# Substitutions in a minibinder against a helix-turn-helix protein

A lone arginine stands out among the acidic, polar and hydrophobic residues of this site on a DNA-binding helix-turn-helix protein. Our 69-residue minibinder meets it with two helices. Every gain, loss or tie here, like every structure, is computed rather than measured.

Target: MQNIVEFIKEEMSNRGMTYDLLAEKAGTTRQNLWTKLNKNTRPNFETVRKILAALDYDLVVEKKKGAADPGEKEIADFFASTDEEQVSYECVQALFSTMGYSLELKTHKNEENVKQGIDNY

Starting binder: MKKYTKEEIERKARNFIRLMKLFIRIFLRVLKSELKTGEINEEEKEEKIKKFSKAMAEAYEDVLEEISQ

The two are predicted to dock like this:
């Protein structure tokens, strides 16, 4: 699986999107965005979520069939509470993975989930 | 600049604790279910606990790094 920062940079390149434009859409500064993508190998979950939203992706948690309840309510509570969270994307991904869940990308344009680390468009 | 007030640090710690309690609750429910169905054995249980604990420790370090900037 491709690193989420590498996925973001590849998406920027494929779209011809500048750091200025992406930062504006993500609600941050160009310098802060550049630093997060180039000098921080473990960006926090909320930062990644905001950048992906600016690229028209939503993060969703998917579970394997038969995973224990009540994952849906607690997952919704997680997403509702992340605004102040400083835990890295990789740690959140790893925590969900230990439970049989995965973080998946879903486009705003009603497409199927898009997994990071894949070349497809 | 990432200097936080005392109140902001306390809020971040509280949110972290709430988040970790959420993950612990889910993890223990899943682990208990897998043991009950025989899907994992005691050795696999220990390995899953180790992986979960490592991820929790990394989450703790992430929060400490942010607060201490």
């Amino acid at each position: 699986m491709q690193n989420i920062v590498e996925f973001i940079k590849e998406e920027m390149s494929n779209r011809g999107m500048t750091y200025d434009l992406l930062a504006e859409k993500a609600g941050t500064t160009r310098q802060n965005l550049w630093t997060k993508l180039n000098k921080n190998t473990r960006p926090n979950f909320e930062t990644v979520r905001k950048i992906l939203a600016a690229l028209d992706y939503d993060l969703v948690v998917e579970k394997k069939k038969g995973a224990a309840d009540p994952g849906e309510k607690e997952i919704a509570d997680f997403f509702a509470s992340t605004d102040e969270e400083q835990v890295s994307y990789e740690c959140v991904q790893a925590l969900f993975s230990t439970m049989g869940y995965s973080l998946e990308l879903k486009t705003h344009k009603n497409e199927e989930n898009v997994k990071q680390g894949i070349d497809n468009y | 600049m990432k200097k936080y007030t005392k109140e902001e640090i306390e809020r971040k710690a509280r949110n972290f604790i709430r988040l970790m309690k959420l993950f612990i609750r889910i993890f223990l429910r899943v682990l208990k279910s897998e043991l009950k169905t025989g899907e994992i054995n005691e050795e696999e249980k220990e390995e899953k606990i180790k992986k979960f604990s490592k991820a929790m420790a990394e989450a703790y370090e992430d929060v400490l790094e942010e607060i201490s900037q």

Each trial makes substitutions in the parent, the best binder so far.

## Phenylalanine 27 to tyrosine, lysine 51 to asparagine, valine 63 to methionine

Phe27 rests on target Met99, while Lys51 grazes target Thr98 and Val63 grazes Gln86 and Val87. Would you expect these substitutions to loosen the binder's hold?

Yes, the predicted hold loosens. No reliable bound structure emerges, so contacts cannot explain why.

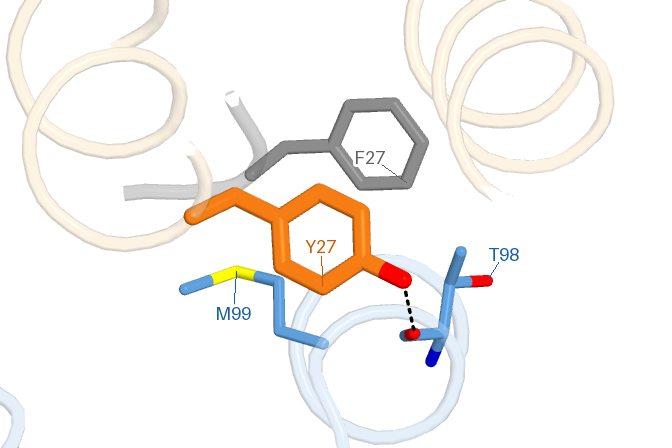
Phenylalanine 27 (gray) to tyrosine (orange), with target Thr98 and Met99 (blue). Dashes in these pictures mark polar contacts in a single prediction; the text goes by what most predictions agree on, which may be fewer bonds.

## Aspartate 62 to glutamate

Asp62, on the second helix, forms a salt bridge with target Arg42 and hydrogen bonds with Ser88's backbone and side chain. Is binding up, down or flat?

Far up, by prediction, and this becomes the parent. Glu62 keeps those bonds and also packs against target Ser88 and Cys91. Its extra methylene probably lets the carboxylate reach its partners more comfortably.

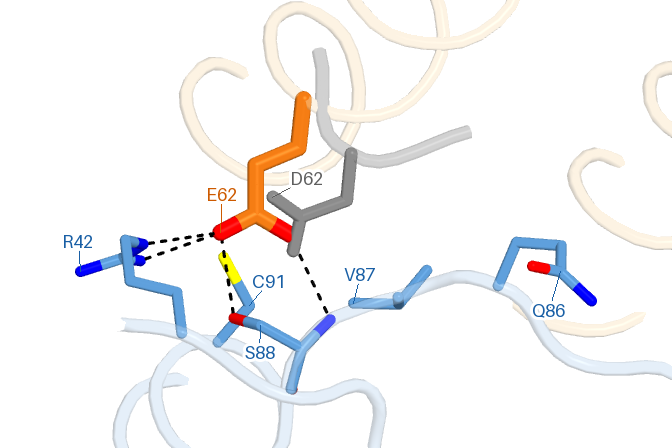
Aspartate 62 to glutamate, with target Arg42, Ser88 and Cys91.

## Phenylalanine 23 to isoleucine, phenylalanine 27 to tyrosine, alanine 59 to phenylalanine

Phe23 nestles among target Phe78, Leu95, Phe96 and Met99; Phe27 meets Met99, and Ala59 meets Cys91. What would you expect to happen to binding, if anything?

It is predicted to weaken greatly. Ile23 keeps only target Phe78 and Leu95, Tyr27 stays on Met99, and Phe59 spreads across Phe78, Val87, Cys91 and Leu95. Binder Phe16 and Leu19 lose Val87, perhaps displaced by the new ring.

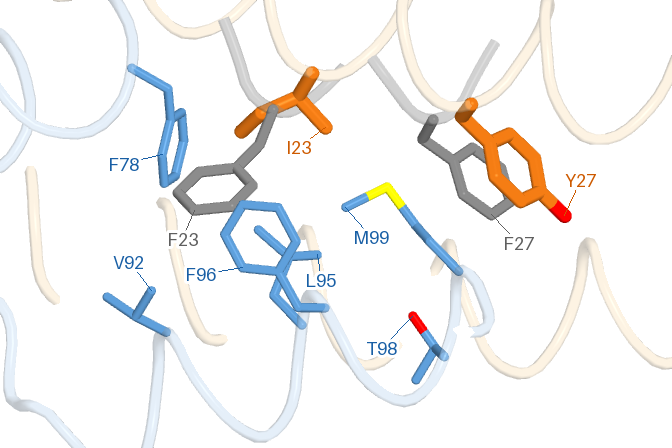
Phenylalanine 23 to isoleucine and phenylalanine 27 to tyrosine, with target Phe78, Leu95 and Met99.

## Glutamate 62 to methionine

Glu62 bonds with target Arg42 and Ser88. What's the verdict on an uncharged replacement?

Strongly unfavorable: much weaker predicted binding. Met62 touches target Arg42, Ser88 and Cys91 without the salt bridge or hydrogen bonds, suggesting that length alone is insufficient.

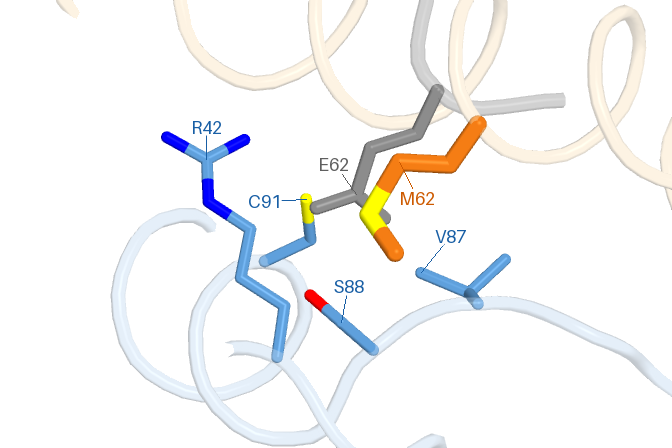
Glutamate 62 to methionine, with target Arg42, Ser88 and Cys91.

## Serine 33 to glutamate

Ser33, on the first helix, just brushes target Ala68. Would you expect glutamate to loosen the hold?

No, the computed hold is about the same, and the parent stays. Glu33 leans on target Ala68, whose methyl group offers a charge no partner.

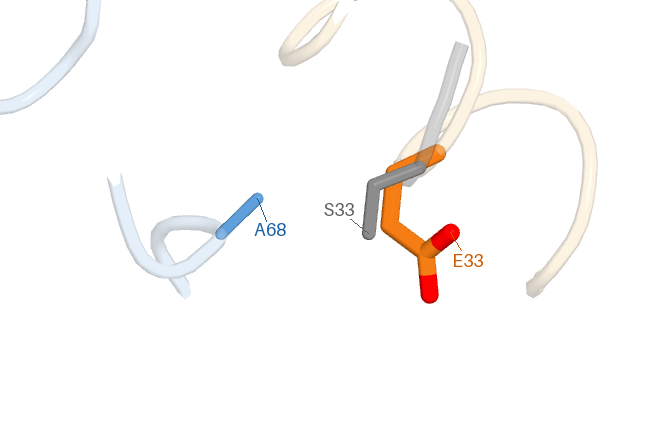
Serine 33 to glutamate, with target Ala68.

## Arginine 18 to asparagine

Arg18, also on the first helix, scarcely reaches target Ser81. Does binding go up, go down or stay flat?

Essentially flat, in the prediction. Asn18 has no lasting target contact, but there was probably little to lose.

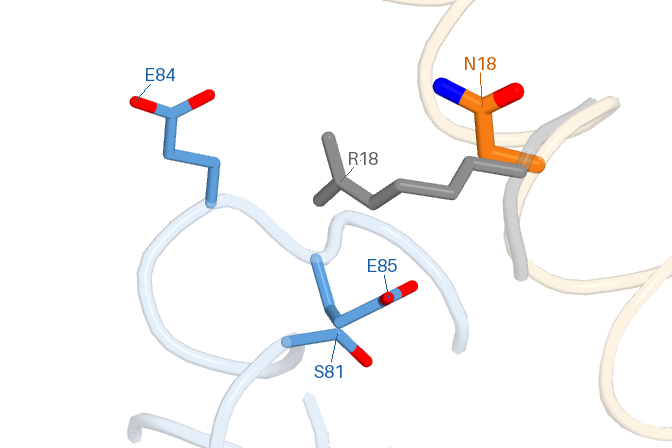
Arginine 18 to asparagine, with target Ser81, Glu84 and Glu85.

## Asparagine 15 to alanine

Asn15, a turn earlier, hydrogen-bonds to target Glu84. What should removing its amide do to binding?

Next to nothing, as modelled. Ala15 rests against target Glu84 instead. The lost bond may be worth little because water competes for it.

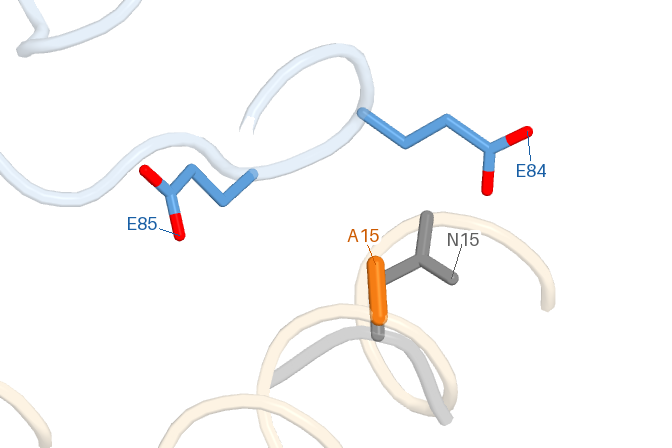
Asparagine 15 to alanine, with target Glu84 and Glu85.

## Phenylalanine 16 to tyrosine, arginine 29 to serine, alanine 59 to isoleucine

Phe16, Arg29 and Ala59 lie against target Val87, Glu74 and Cys91, respectively. What's the binding verdict?

Unfavorable, with a large predicted loss. Tyr16 loses steady contact, Ser29 meets target Pro70 instead, and Ile59 touches Val87 as well as Cys91. Crowding around Val87 is plausible, though no substitution can be blamed individually.

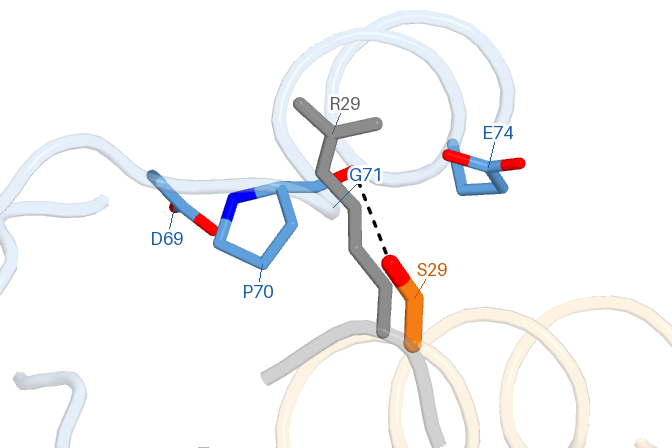
Arginine 29 to serine, with target Pro70 and Glu74.

## Phenylalanine 16 to valine, alanine 55 to leucine, glutamate 58 to methionine

Phe16 covers target Val87, Ala55 sits against Ala94 and Leu95, and Glu58 skims Cys91. Would you expect a looser hold?

Yes, the modelled hold is far looser. Val16 only grazes target Glu85, and Met58 only grazes Arg42. Leu55 keeps alanine's partners, but binder Ala59 leaves Cys91, as though leucine props the helix away.

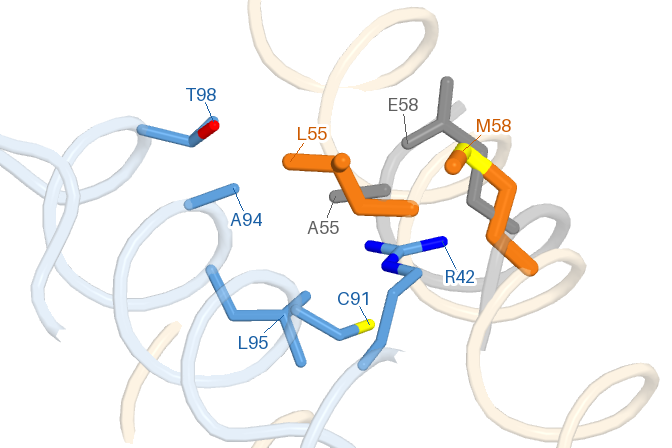
Alanine 55 to leucine and glutamate 58 to methionine, with target Arg42, Ala94 and Leu95.

## Leucine 22 to asparagine, alanine 59 to methionine

Leu22 presses on target Asp77 and Phe78, and Ala59 on Cys91. Up, down or flat?

Predicted binding goes down. Asn22 hardly reaches leucine's partners, while Met59 adds target Val87 and Leu95, and binder Phe16 again loses Val87. Lost hydrophobic cover, crowding or both could be responsible.

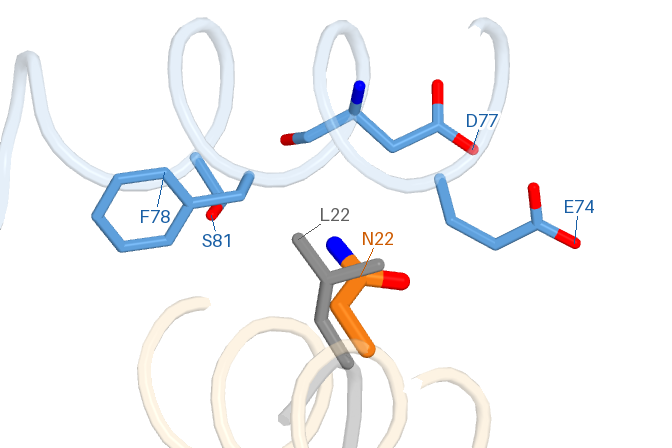
Leucine 22 to asparagine, with target Asp77, Phe78 and Ser81.

## Arginine 29 to lysine, alanine 55 to leucine

Arg29 lies along target Glu74, and Ala55 against Ala94 and Leu95. What effect on binding would you expect?

The prediction is weaker binding, although Lys29 gains a salt bridge to target Glu74 and touches Pro70. Leu55 finds no new partners, and binder Ala59 again leaves Cys91, supporting the idea that leucine is too bulky here.

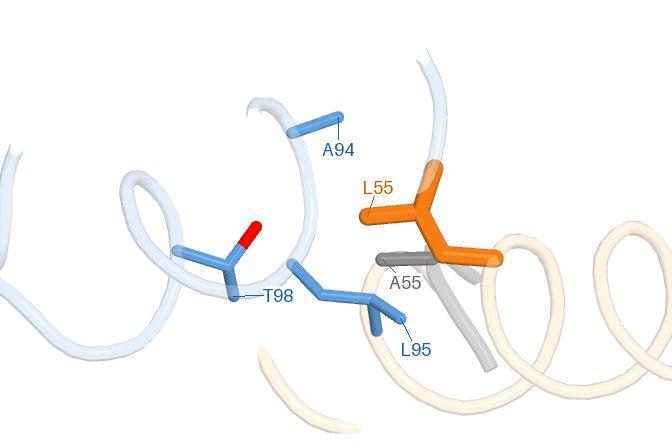
Alanine 55 to leucine, with target Ala94, Leu95 and Thr98.

## Phenylalanine 23 to tyrosine, glutamate 34 to isoleucine, lysine 51 to leucine

Phe23 occupies the hydrophobic patch around target Phe78. Glu34 skims target Ala67, Ala68 and Met99, and Lys51 skims Thr98. What's the verdict?

Unfavorable: far weaker computed binding, with no dependable bound structure. Burying tyrosine's hydroxyl could be costly, but there are no contacts to confirm this.

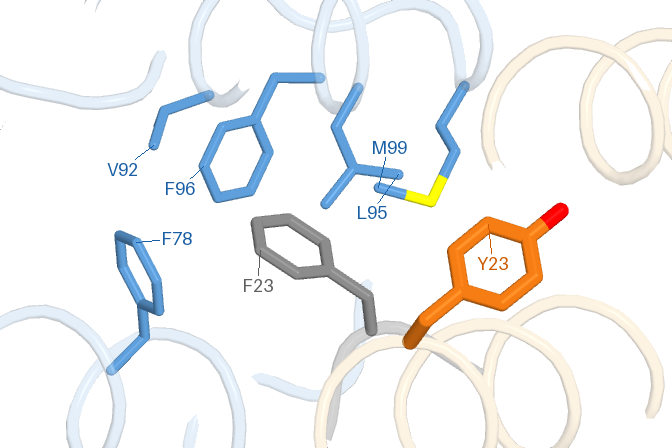
Phenylalanine 23 to tyrosine, with target Phe78, Leu95, Phe96 and Met99.

## Glutamate 62 to histidine

Glu62 pairs with target Arg42, hydrogen-bonds to Ser88 and touches Cys91. Would histidine loosen the hold?

Yes, it is predicted to. His62 merely rests against target Arg42 and Ser88, and binder Met56 loses Leu95. Among the residues tried, apparently only glutamate combines suitable charge and reach.

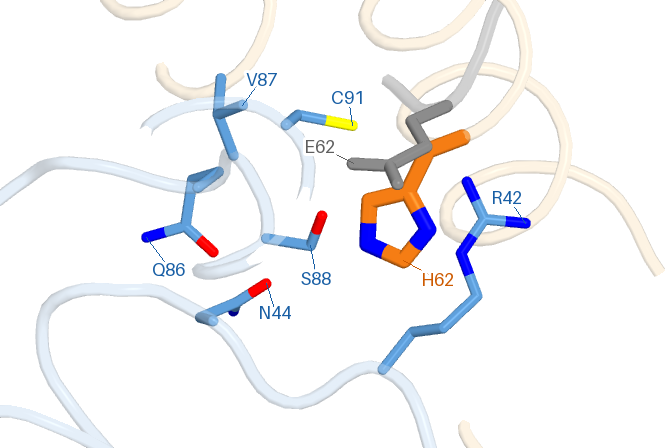
Glutamate 62 to histidine, with target Arg42, Ser88 and Cys91.

## Arginine 18 to lysine

Arg18 makes only glancing contact with target Ser81. With lysine, is binding up, down or flat?

About flat, as computed. Lys18, like asparagine, finds no steady partner, so this position seems to contribute little in this parent.

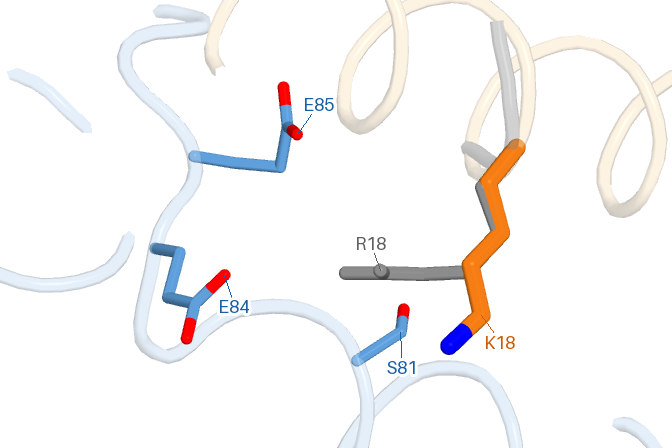
Arginine 18 to lysine, with target Ser81, Glu84 and Glu85.

## Asparagine 15 to lysine, valine 63 to phenylalanine, glutamate 66 to arginine

Asn15 hydrogen-bonds to target Glu84, Val63 brushes Val87, and Glu66 rests on Gln86. What would you expect of binding here?

It is predicted to strengthen, and all three substitutions enter the parent. Lys15 lies against target Asp83 and Gln86, while Phe63 only grazes Gln86, and Arg66 grazes Asn44 and Ser88. Binder Arg18 gains a salt bridge to Asp83. Added positive charge probably suits this acidic loop, though the contributions cannot be separated.

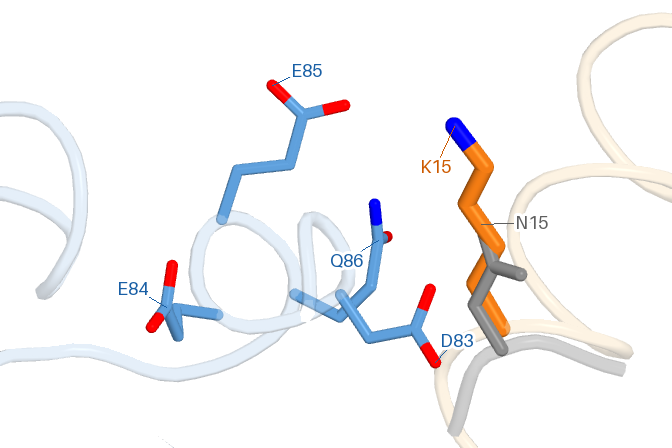
Asparagine 15 to lysine, with target Asp83, Glu84 and Gln86.

## Phenylalanine 23 to alanine, valine 30 to alanine

Phe23 now contacts target Phe78, Val92, Leu95, Phe96 and Met99, while Val30 meets Pro70 and Tyr101. What's the verdict on this pair?

Favorable: stronger predicted binding, so both are kept. The alanines scarcely touch the target. Binder Lys12 gains a salt bridge to target Asp83 and a hydrogen bond to Glu84's backbone, while Arg18 trades Asp83 for Ser81. Smaller side chains may let the helix resettle, but local contacts do not explain the gain.

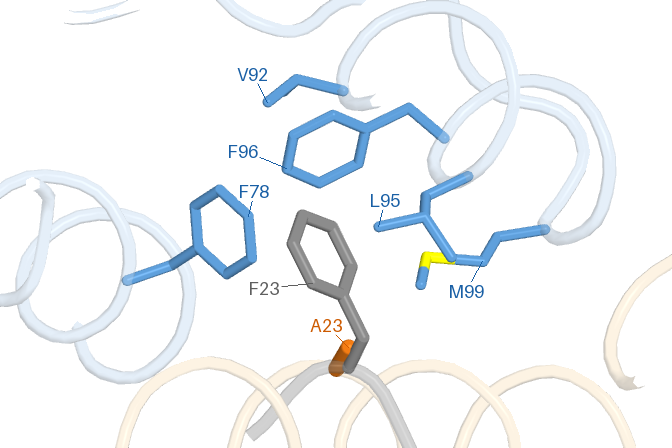
Phenylalanine 23 to alanine, with target Phe78, Leu95 and Met99.

## What this target wants

The best design carries Lys15, Ala23, Ala30, Glu62, Phe63 and Arg66. It is predicted to bind far better than the start, with a confidently modelled interface.

Final binder: MKKYTKEEIERKARKFIRLMKLAIRIFLRALKSELKTGEINEEEKEEKIKKFSKAMAEAYEEFLERISQ

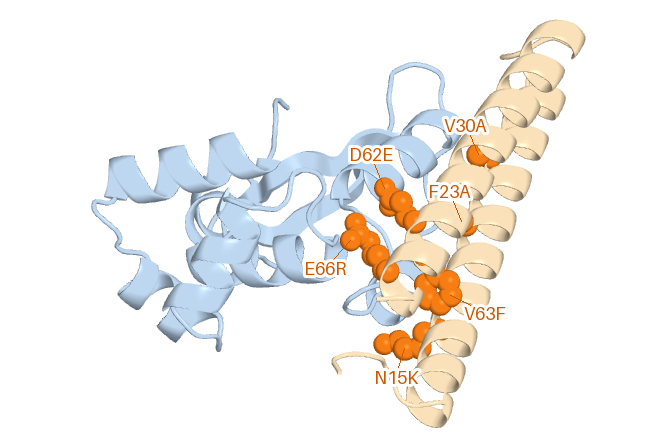
The final complex, with the target pale blue, the binder pale orange and substituted side chains as orange spheres.

The predictions most clearly favor glutamate at binder position 62, bonding with target Arg42 and Ser88, over aspartate, methionine or histidine. They also appear to favor basic residues at 11, 12, 15 and 66 around the target's acidic loop, while binder Arg29 pairs with Glu74.

Hydrophobic residues carry much of the remaining interface: binder Phe16 on target Val87, Leu19, Leu22 and Ile26 on target Phe78, Phe27 on target Met99, and Phe52 and Met56 on target Leu95. Position 23 needs no ring, at least alongside Ala30.

Finally, the predictions favor keeping alanine at 55 and 59, and avoiding the replacements tried for Phe16, Leu22 and Phe27. Those cautions come from combined substitutions, but every design with more bulk at 55 or 59 is predicted to bind less well.